# Design review: a nanobody against Conexivisphaera calida bis(5'-nucleosyl)-tetraphosphatase (asymmetrical)

Target sequence: MYRDQLVMAFLDAYPLAEGHTLVVPRRHVQRFEDLTEEEACALSRALLKVSKAISKAFGVDALTIGVNDGPDAGQVVPHVHVHVIPRRQGDGAGNLHAIFRNARRISSVDMDDVARRISSNIEP

Starting nanobody (VHH, 124 residues): QVQLQESGGGLVQAGGSLRLSCATSTHIDDNYAMAWFRQAPGKEREFVAVLYWFLDFADYANSVKNRFTISRDNAKNTVYLQMNSLKPEDTAVYYCAARNGLTLRRPEEVFDNWGQGTQVTVSS

Modelled complex:
Amino acid sequence: MYRDQLVMAFLDAYPLAEGHTLVVPRRHVQRFEDLTEEEACALSRALLKVSKAISKAFGVDALTIGVNDGPDAGQVVPHVHVHVIPRRQGDGAGNLHAIFRNARRISSVDMDDVARRISSNIEP
Amino acid sequence: QVQLQESGGGLVQAGGSLRLSCATSTHIDDNYAMAWFRQAPGKEREFVAVLYWFLDFADYANSVKNRFTISRDNAKNTVYLQMNSLKPEDTAVYYCAARNGLTLRRPEEVFDNWGQGTQVTVSS
């Protein structure tokens, strides 16, 4: 379906919806954080092209695009794979928020503390 | 449908080694995943090893990790399972399985093309 030097895309053989596509790096890498920057860029460019093609081919205006990164997030096969799933009104599926049960409000002070904790770990 | 034929089973003493072969009727391309499963008498079929063709990546059940190696020879259209340090509990019928059409789901959920099996018996 799609292939370049760093990434490829193919249909999921057990699709959640018609046109369900997987976009993957060609090099074996389990975690998203272990991609090279070049691979991450190539993956993003491929996602853009594939997303446009899927939307056109199936006449859909919505996609779920997501990654289960790491075993604790439900990554079954230890290789980075981005799901691109066509969506339609009434398809019975939820959104990202719906897969969790414990959404709650957070105070502005706690939000600031969390943000600083993340920011302090971002490497240049 | 690709045809799968296992060979190389037999009787071996504990601590010994055996190599199983699975010949395929046609060329295996990047779309395939190939796997080995086993079934002991009175037990459910269990996953042993999988090789994802497009990744040249293998994954293993914990019970066989570091003892078994799945590999391939594209020129011969053959997948192998090298079994080292065999134990009596490895006694089972070993099945080769194939999936044409790519997916990154759990191996036990996705294979729909099976060989007839080859018996491996490990004596104490």
């Amino acid at each position: 379906m799609y292939r370049d030097q760093l990434v490829m895309a193919f249909l999921d053989a057990y699709p959640l919806a018609e046109g369900h596509t997987l976009v993957v790096p060609r090099r074996h890498v389990q975690r998203f954080e272990d991609l090279t920057e070049e691979e991450a860029c190539a993956l993003s460019r491929a996602l853009l092209k594939v997303s446009k093609a899927i939307s056109k081919a199936f006449g859909v205006d919505a996609l779920t695009i997501g990654v289960n990164d790491g075993p604790d997030a439900g990554q079954v096969v230890p290789h980075v794979h981005v799901h691109v799933i066509p969506r339609r009104q009434g398809d019975g599926a939820g959104n990202l928020h719906a897969i969790f049960r414990n959404a709650r409000r957070i105070s502005s002070v706690d939000m600031d503390d969390v943000a600083r904790r993340i920011s302090s770990n971002i490497e240049p | 449908q690709v045809q799968l034929q296992e060979s190389g089973g037999g009787l071996v003493q504990a601590g010994g080694s055996l190599r199983l072969s699975c010949a395929t009727s046609t060329h295996i391309d990047d779309n395939y995943a190939m796997a080995w499963f086993r079934q002991a008498p009175g037990k459910e079929r269990e996953f042993v090893a999988v090789l994802y063709w497009f990744l040249d990546f293998a994954d293993y059940a914990n019970s066989v990790k570091n003892r078994f190696t799945i590999s391939r020879d594209n020129a011969k259209n053959t997948v192998y399972l090298q079994m080292n340090s065999l134990k009596p509990e490895d006694t089972a019928v070993y099945y080769c399985a194939a999936r044409n059409g790519l997916t990154l789901r759990r191996p036990e959920e996705v294979f729909d093309n099976w060989g007839q099996g080859t018996q491996v018996t490990v004596s104490s």

The site combined target strand residues, including M8, F10 and L22, with loops around D12–Y14, H28 and V76–H81. The binder's CDR2 met M8, F10, H28 and V77–H79, while CDR3 lay against F10, D12–Y14, L22, V76, V77 and H81. In CDR1, D30 formed a salt bridge with target R3.

All structures and changes in binding here were computed, and none was measured. Numbering is sequential along each chain and follows no antibody scheme. The current lead means the best design at each point, initially the starting nanobody.

## 1. T103K and R106Y

Modeling suggested that, with T103K and R106Y, the binder lost affinity. In CDR3, T103 had hydrogen-bonded to target D12 and packed against A13 and Y14, while R106 had rested on target V76. Lysine might seem a natural partner for aspartate, but its length may not suit a spot that fits threonine. The mutant had no reliable placement, so its new contacts were unknown.

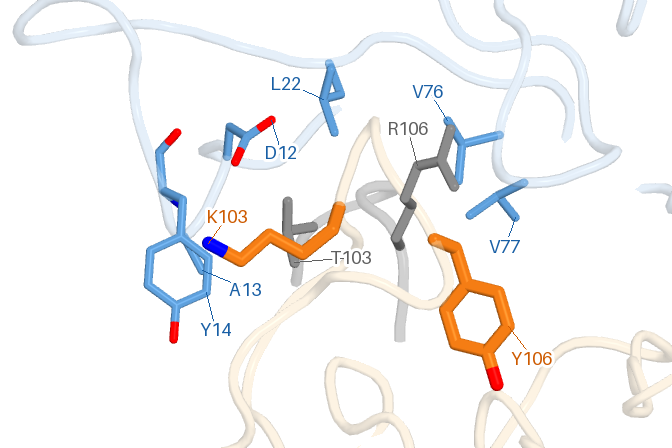
T103K and R106Y overlaid on the earlier pose near target D12, Y14 and V76, with old side chains gray, new ones orange and target residues blue. Here and below, any dashes link polar atoms that lie close in one sampled model; the text follows the consensus of the predictions, so the two can differ.

## 2. L55Y and R105K

L55Y with R105K was evaluated for binding, and the predicted effect was unfavorable. L55 in CDR2 had packed against target H79, and R105 in CDR3 against target Y14. Tyrosine added bulk, while lysine kept the charge but gave up the flat guanidinium group that can lie against a ring. No dependable pose emerged to show which mattered.

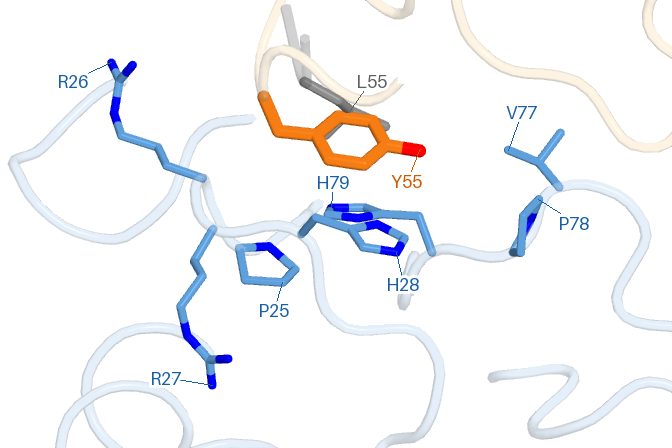
L55Y near target R26, H28, P78 and H79.

## 3. L55T and G101W

Against the current lead, L55T with G101W was predicted to bind more weakly. Threonine offered target H79 less nonpolar surface than leucine had. G101 in CDR3 had only grazed target A13, but tryptophan there could have crowded the loop or restricted its backbone. The mutant's position on the target was uncertain.

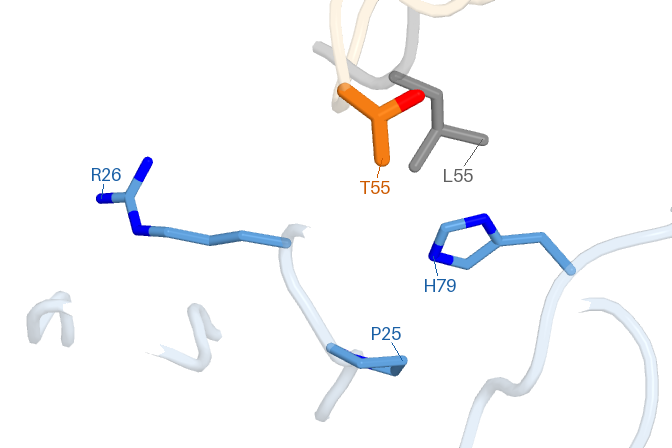
L55T near target P25, R26 and H79.

## 4. D59Y and R99V

My guess from the modeling was that D59Y with R99V left binding about unchanged. In CDR2, D59 had just brushed target P78, whereas Y59 packed against it, as aromatic rings often do with proline. In CDR3, V99 kept neither the arginine's hydrogen bond to the target A13 backbone nor its packing on Y14. Gain and loss may have canceled, and neither mutation was carried forward.

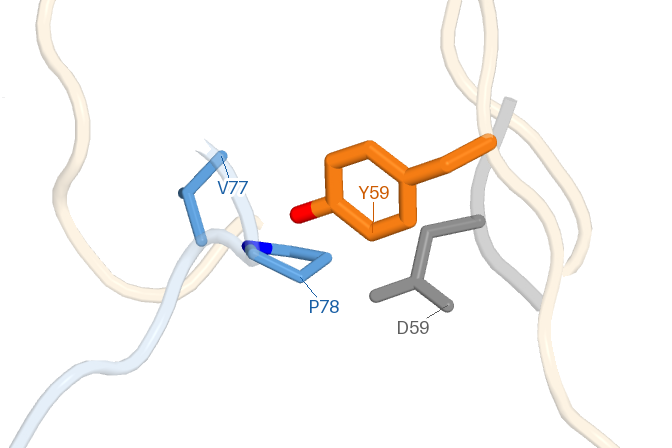
D59Y beside target V77 and P78.

## 5. R99F and L102K

Modeling indicated that R99F with L102K cost the binder affinity. Phenylalanine could not supply R99's side-chain hydrogen bond to target A13. L102, also in CDR3, had packed on target F10 and shared a backbone hydrogen bond with A13. Putting a charge into that hydrophobic contact was a plausible liability, though no trustworthy pose supported the idea.

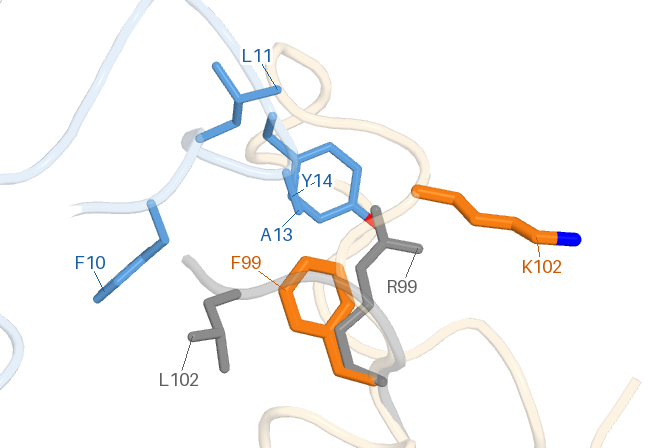
R99F and L102K overlaid on the earlier pose near target F10, A13 and Y14.

## 6. D59Y and T103Y

The computed verdict on D59Y with T103Y was unfavorable, and the complex was poorly defined. Y59 had already been accommodated against target P78 in mutant 4, which pointed suspicion at T103Y. A large ring probably could not reproduce threonine's close fit among target D12, A13 and Y14.

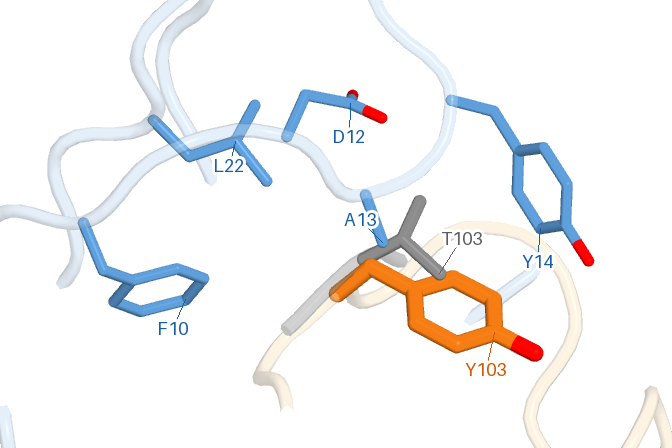
T103Y near target D12, A13 and Y14.

## 7. Y52L and V110I

Compared with the current lead, Y52L with V110I gave weaker predicted binding. Y52 in CDR2 had packed against target V77, and V110 in CDR3 against target Y14. Both replacements were hydrophobic, so the loss may have reflected shape, through a missing ring or an added methyl group. No convincing pose was available to distinguish these.

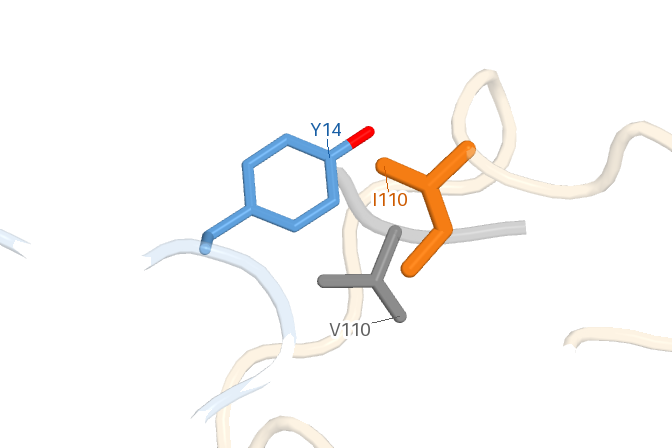
V110I beside target Y14.

## 8. F57V and G101V

I expected from the modeling that F57V with G101V would weaken binding. The F57 ring in CDR2 had spanned target H28 and P78, a reach valine probably lacked. The other valine put a branched side chain where glycine had skimmed target A13. The mutant could not be placed with confidence.

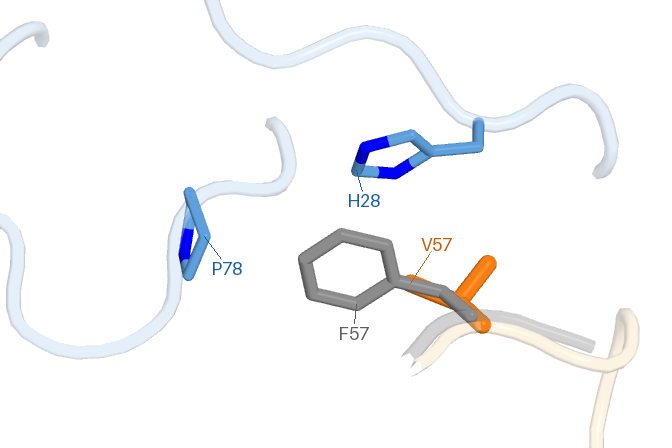
F57V overlaid on the earlier pose near target H28 and P78.

## 9. F57T and T103K

Modeling suggested that affinity fell upon introducing F57T and T103K, with no clear binding pose. A small polar side chain replaced the ring against target H28 and P78, and lysine again displaced the threonine bonded to target D12. Either could have explained the loss.

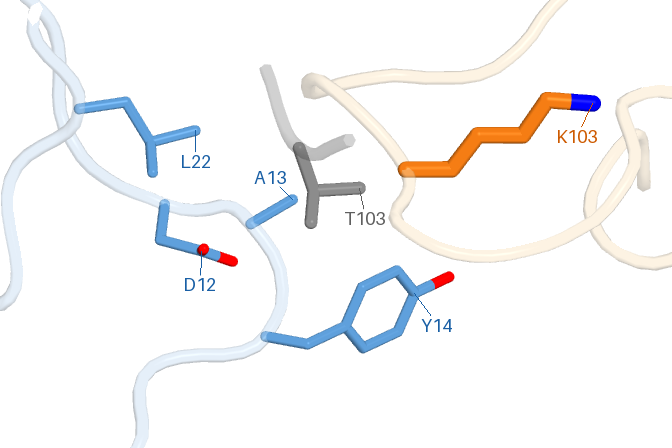
T103K near target D12, A13, Y14 and L22.

## 10. Y52K and T103R

Y52K with T103R was assessed, and the prediction was unfavorable. Lysine put a charge where tyrosine had covered the nonpolar target V77. Arginine could in principle have paired with target D12, but may have been too long for threonine's place. The unresolved pose left both ideas unconfirmed.

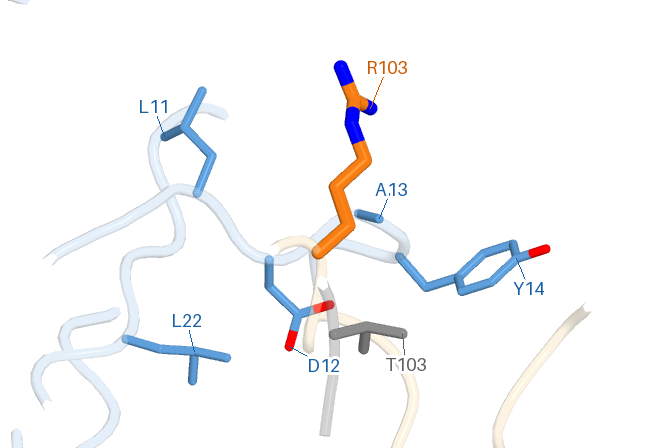
T103R overlaid on the earlier pose near target D12, A13 and Y14.

## 11. F57L and T103N

Relative to the current lead, F57L with T103N was computed to be weaker. These were milder mutations: leucine stayed hydrophobic opposite target H28 and P78, and asparagine could still donate a hydrogen bond to target D12. Even so, no reliable pose formed, hinting that shape mattered at one or both positions.

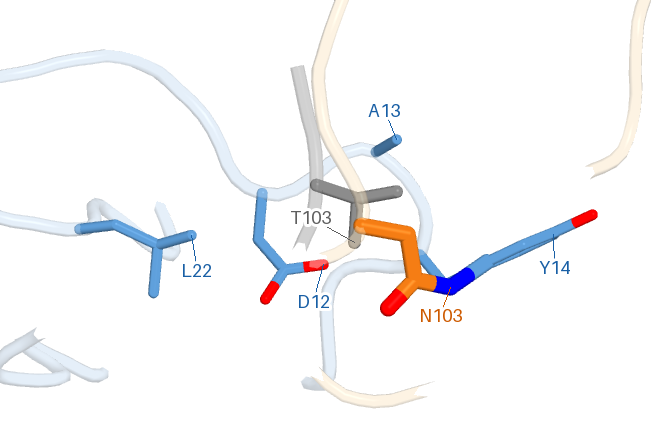
T103N near target D12, A13 and Y14.

## 12. R105K and R106L

My reading of the prediction was that R105K with R106L weakened binding. The arginines had packed on target Y14 and V76, respectively, and the mutant's own contacts could not be established. Leucine looked chemically reasonable against valine, but R105K, shared with mutant 2, may have masked any benefit.

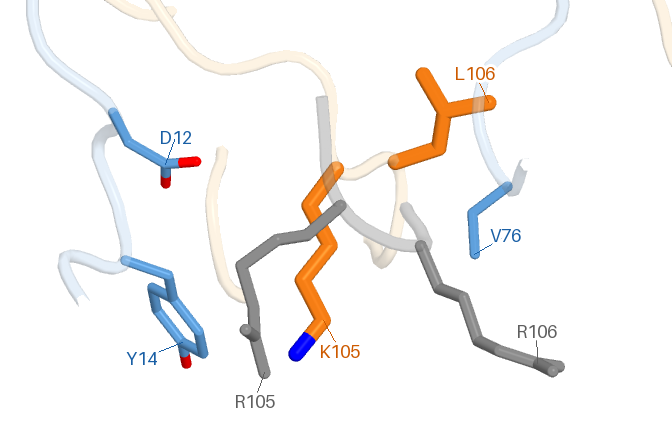
R105K and R106L near target D12, Y14 and V76.

## 13. W53L and L102M

Modeling suggested that, with W53L and L102M, the binder gained affinity. Position 53 in CDR2 made no lasting target contact before or after. M102 preserved the packing on target F10 and the backbone hydrogen bond with A13, and its flexible, uncharged chain may have fitted the ring better.

Elsewhere, binder D30 lost its salt bridge with target R3, and T103 stopped packing on target A13. The contacts therefore did not explain the gain, and neither mutation could be credited alone. Both were carried forward in the new lead.

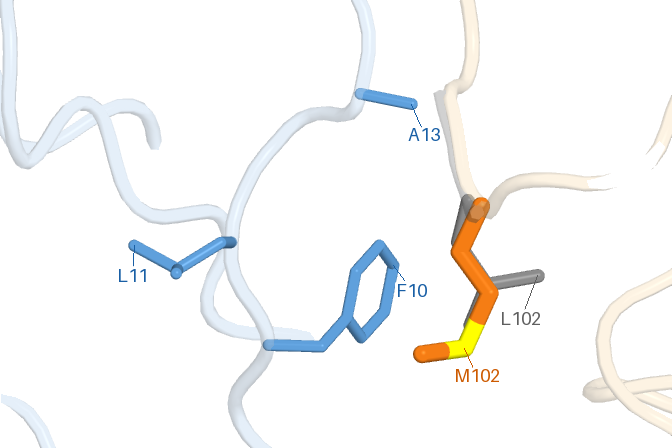
L102M near target F10, L11 and A13.

## 14. A33I and R99L

A33I with R99L was evaluated against the current lead, and the predicted effect was strongly favorable. Position 33 in CDR1 had no persistent target contact as either residue. In this lead, R99 had simply packed on target Y14, and L99 did likewise.

Leucine may have covered the ring without the cost of partly burying a charge, and isoleucine may have supported the loops from within. The contacts alone did not account for so large a gain. The pair was kept, making this mutant the current lead.

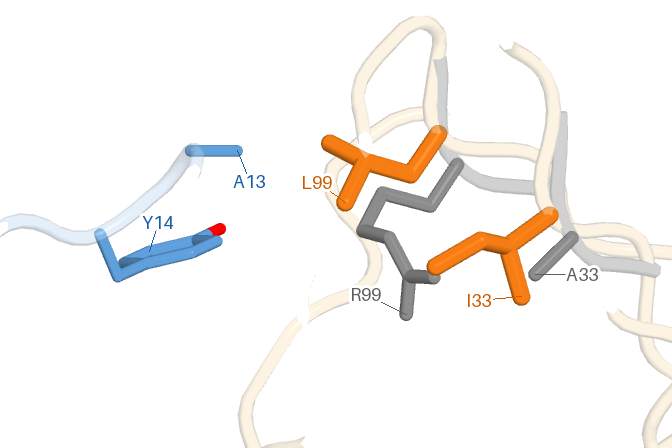
R99L and A33I, shown with target A13 and Y14.

## 15. D59K and G101L

Set against the current lead, D59K with G101L was predicted to be far weaker. D59 had packed on target P78 in this lead, and lysine reversed its charge. G101 had still only grazed target A13, so leucine may have found no room or distorted CDR3. No credible pose was obtained.

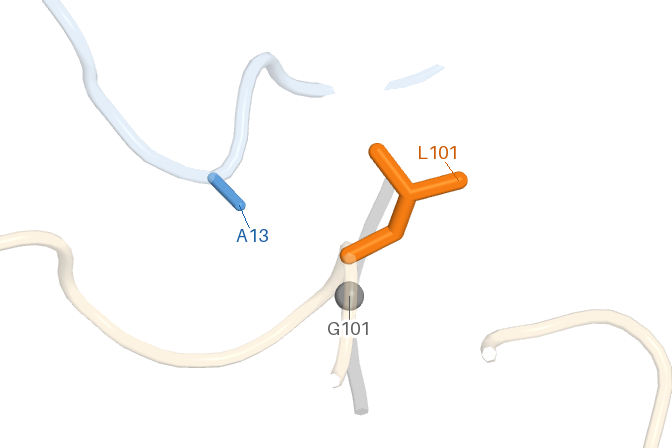
G101L overlaid on the earlier pose near target A13.

## 16. L99S and G101Y

Going by the modeling, my guess was that L99S with G101Y greatly weakened binding. Serine had little surface to replace leucine's against target Y14, and tyrosine again put bulk at the glycine beside target A13. With the pose uncertain, their effects could not be separated.

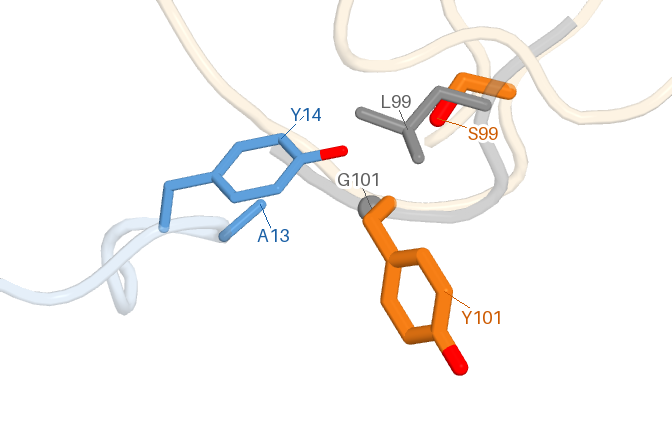
G101Y and L99S near target A13 and Y14.

## The final design

Mutant 14 was the best overall, carrying A33I, W53L, R99L and L102M. It was predicted to bind far better than the starting nanobody, with moderate confidence in its modeled interface.

Final sequence: QVQLQESGGGLVQAGGSLRLSCATSTHIDDNYIMAWFRQAPGKEREFVAVLYLFLDFADYANSVKNRFTISRDNAKNTVYLQMNSLKPEDTAVYYCAALNGMTLRRPEEVFDNWGQGTQVTVSS

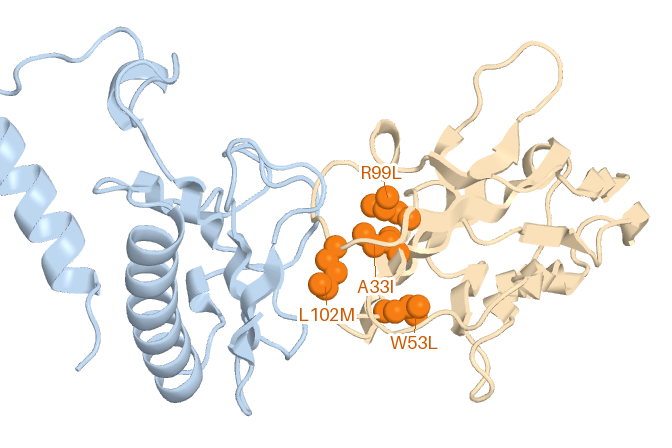
The final complex, with the target pale blue, the binder pale orange and side chains that differ from the start as orange spheres.

## What this target wants from a binder

The predictions favored a largely hydrophobic CDR3 face with a few well-placed hydrogen bonds. Target Y14 was its center, contacted by binder L99, T103, R105 and V110, with V110 also making a backbone hydrogen bond. Binder M102 covered target F10 and bonded to the A13 backbone, T103 bonded to target D12, and R106 rested on target V76. Binder L104, never mutated, packed against target L22, V77 and H81.

In CDR2, the favored designs kept aromatic rings at Y52, F54 and F57, facing target V77, F10 and H28/P78, respectively, and leucine at 55 against target H79. Position 59, beside target P78, accommodated aspartate or tyrosine. The best design also had isoleucine at 33 and leucine at 53, both without steady target contact, and did without the salt bridge to target R3.

The predictions argued for retaining glycine at 101 and threonine at 103, and for medium-sized nonpolar side chains at 99 and 102. They argued against removing the rings at 52 and 57, or introducing lysine at 52, 59, 102 or 105. Because every mutant combined two mutations, these preferences remain inferences about individual positions.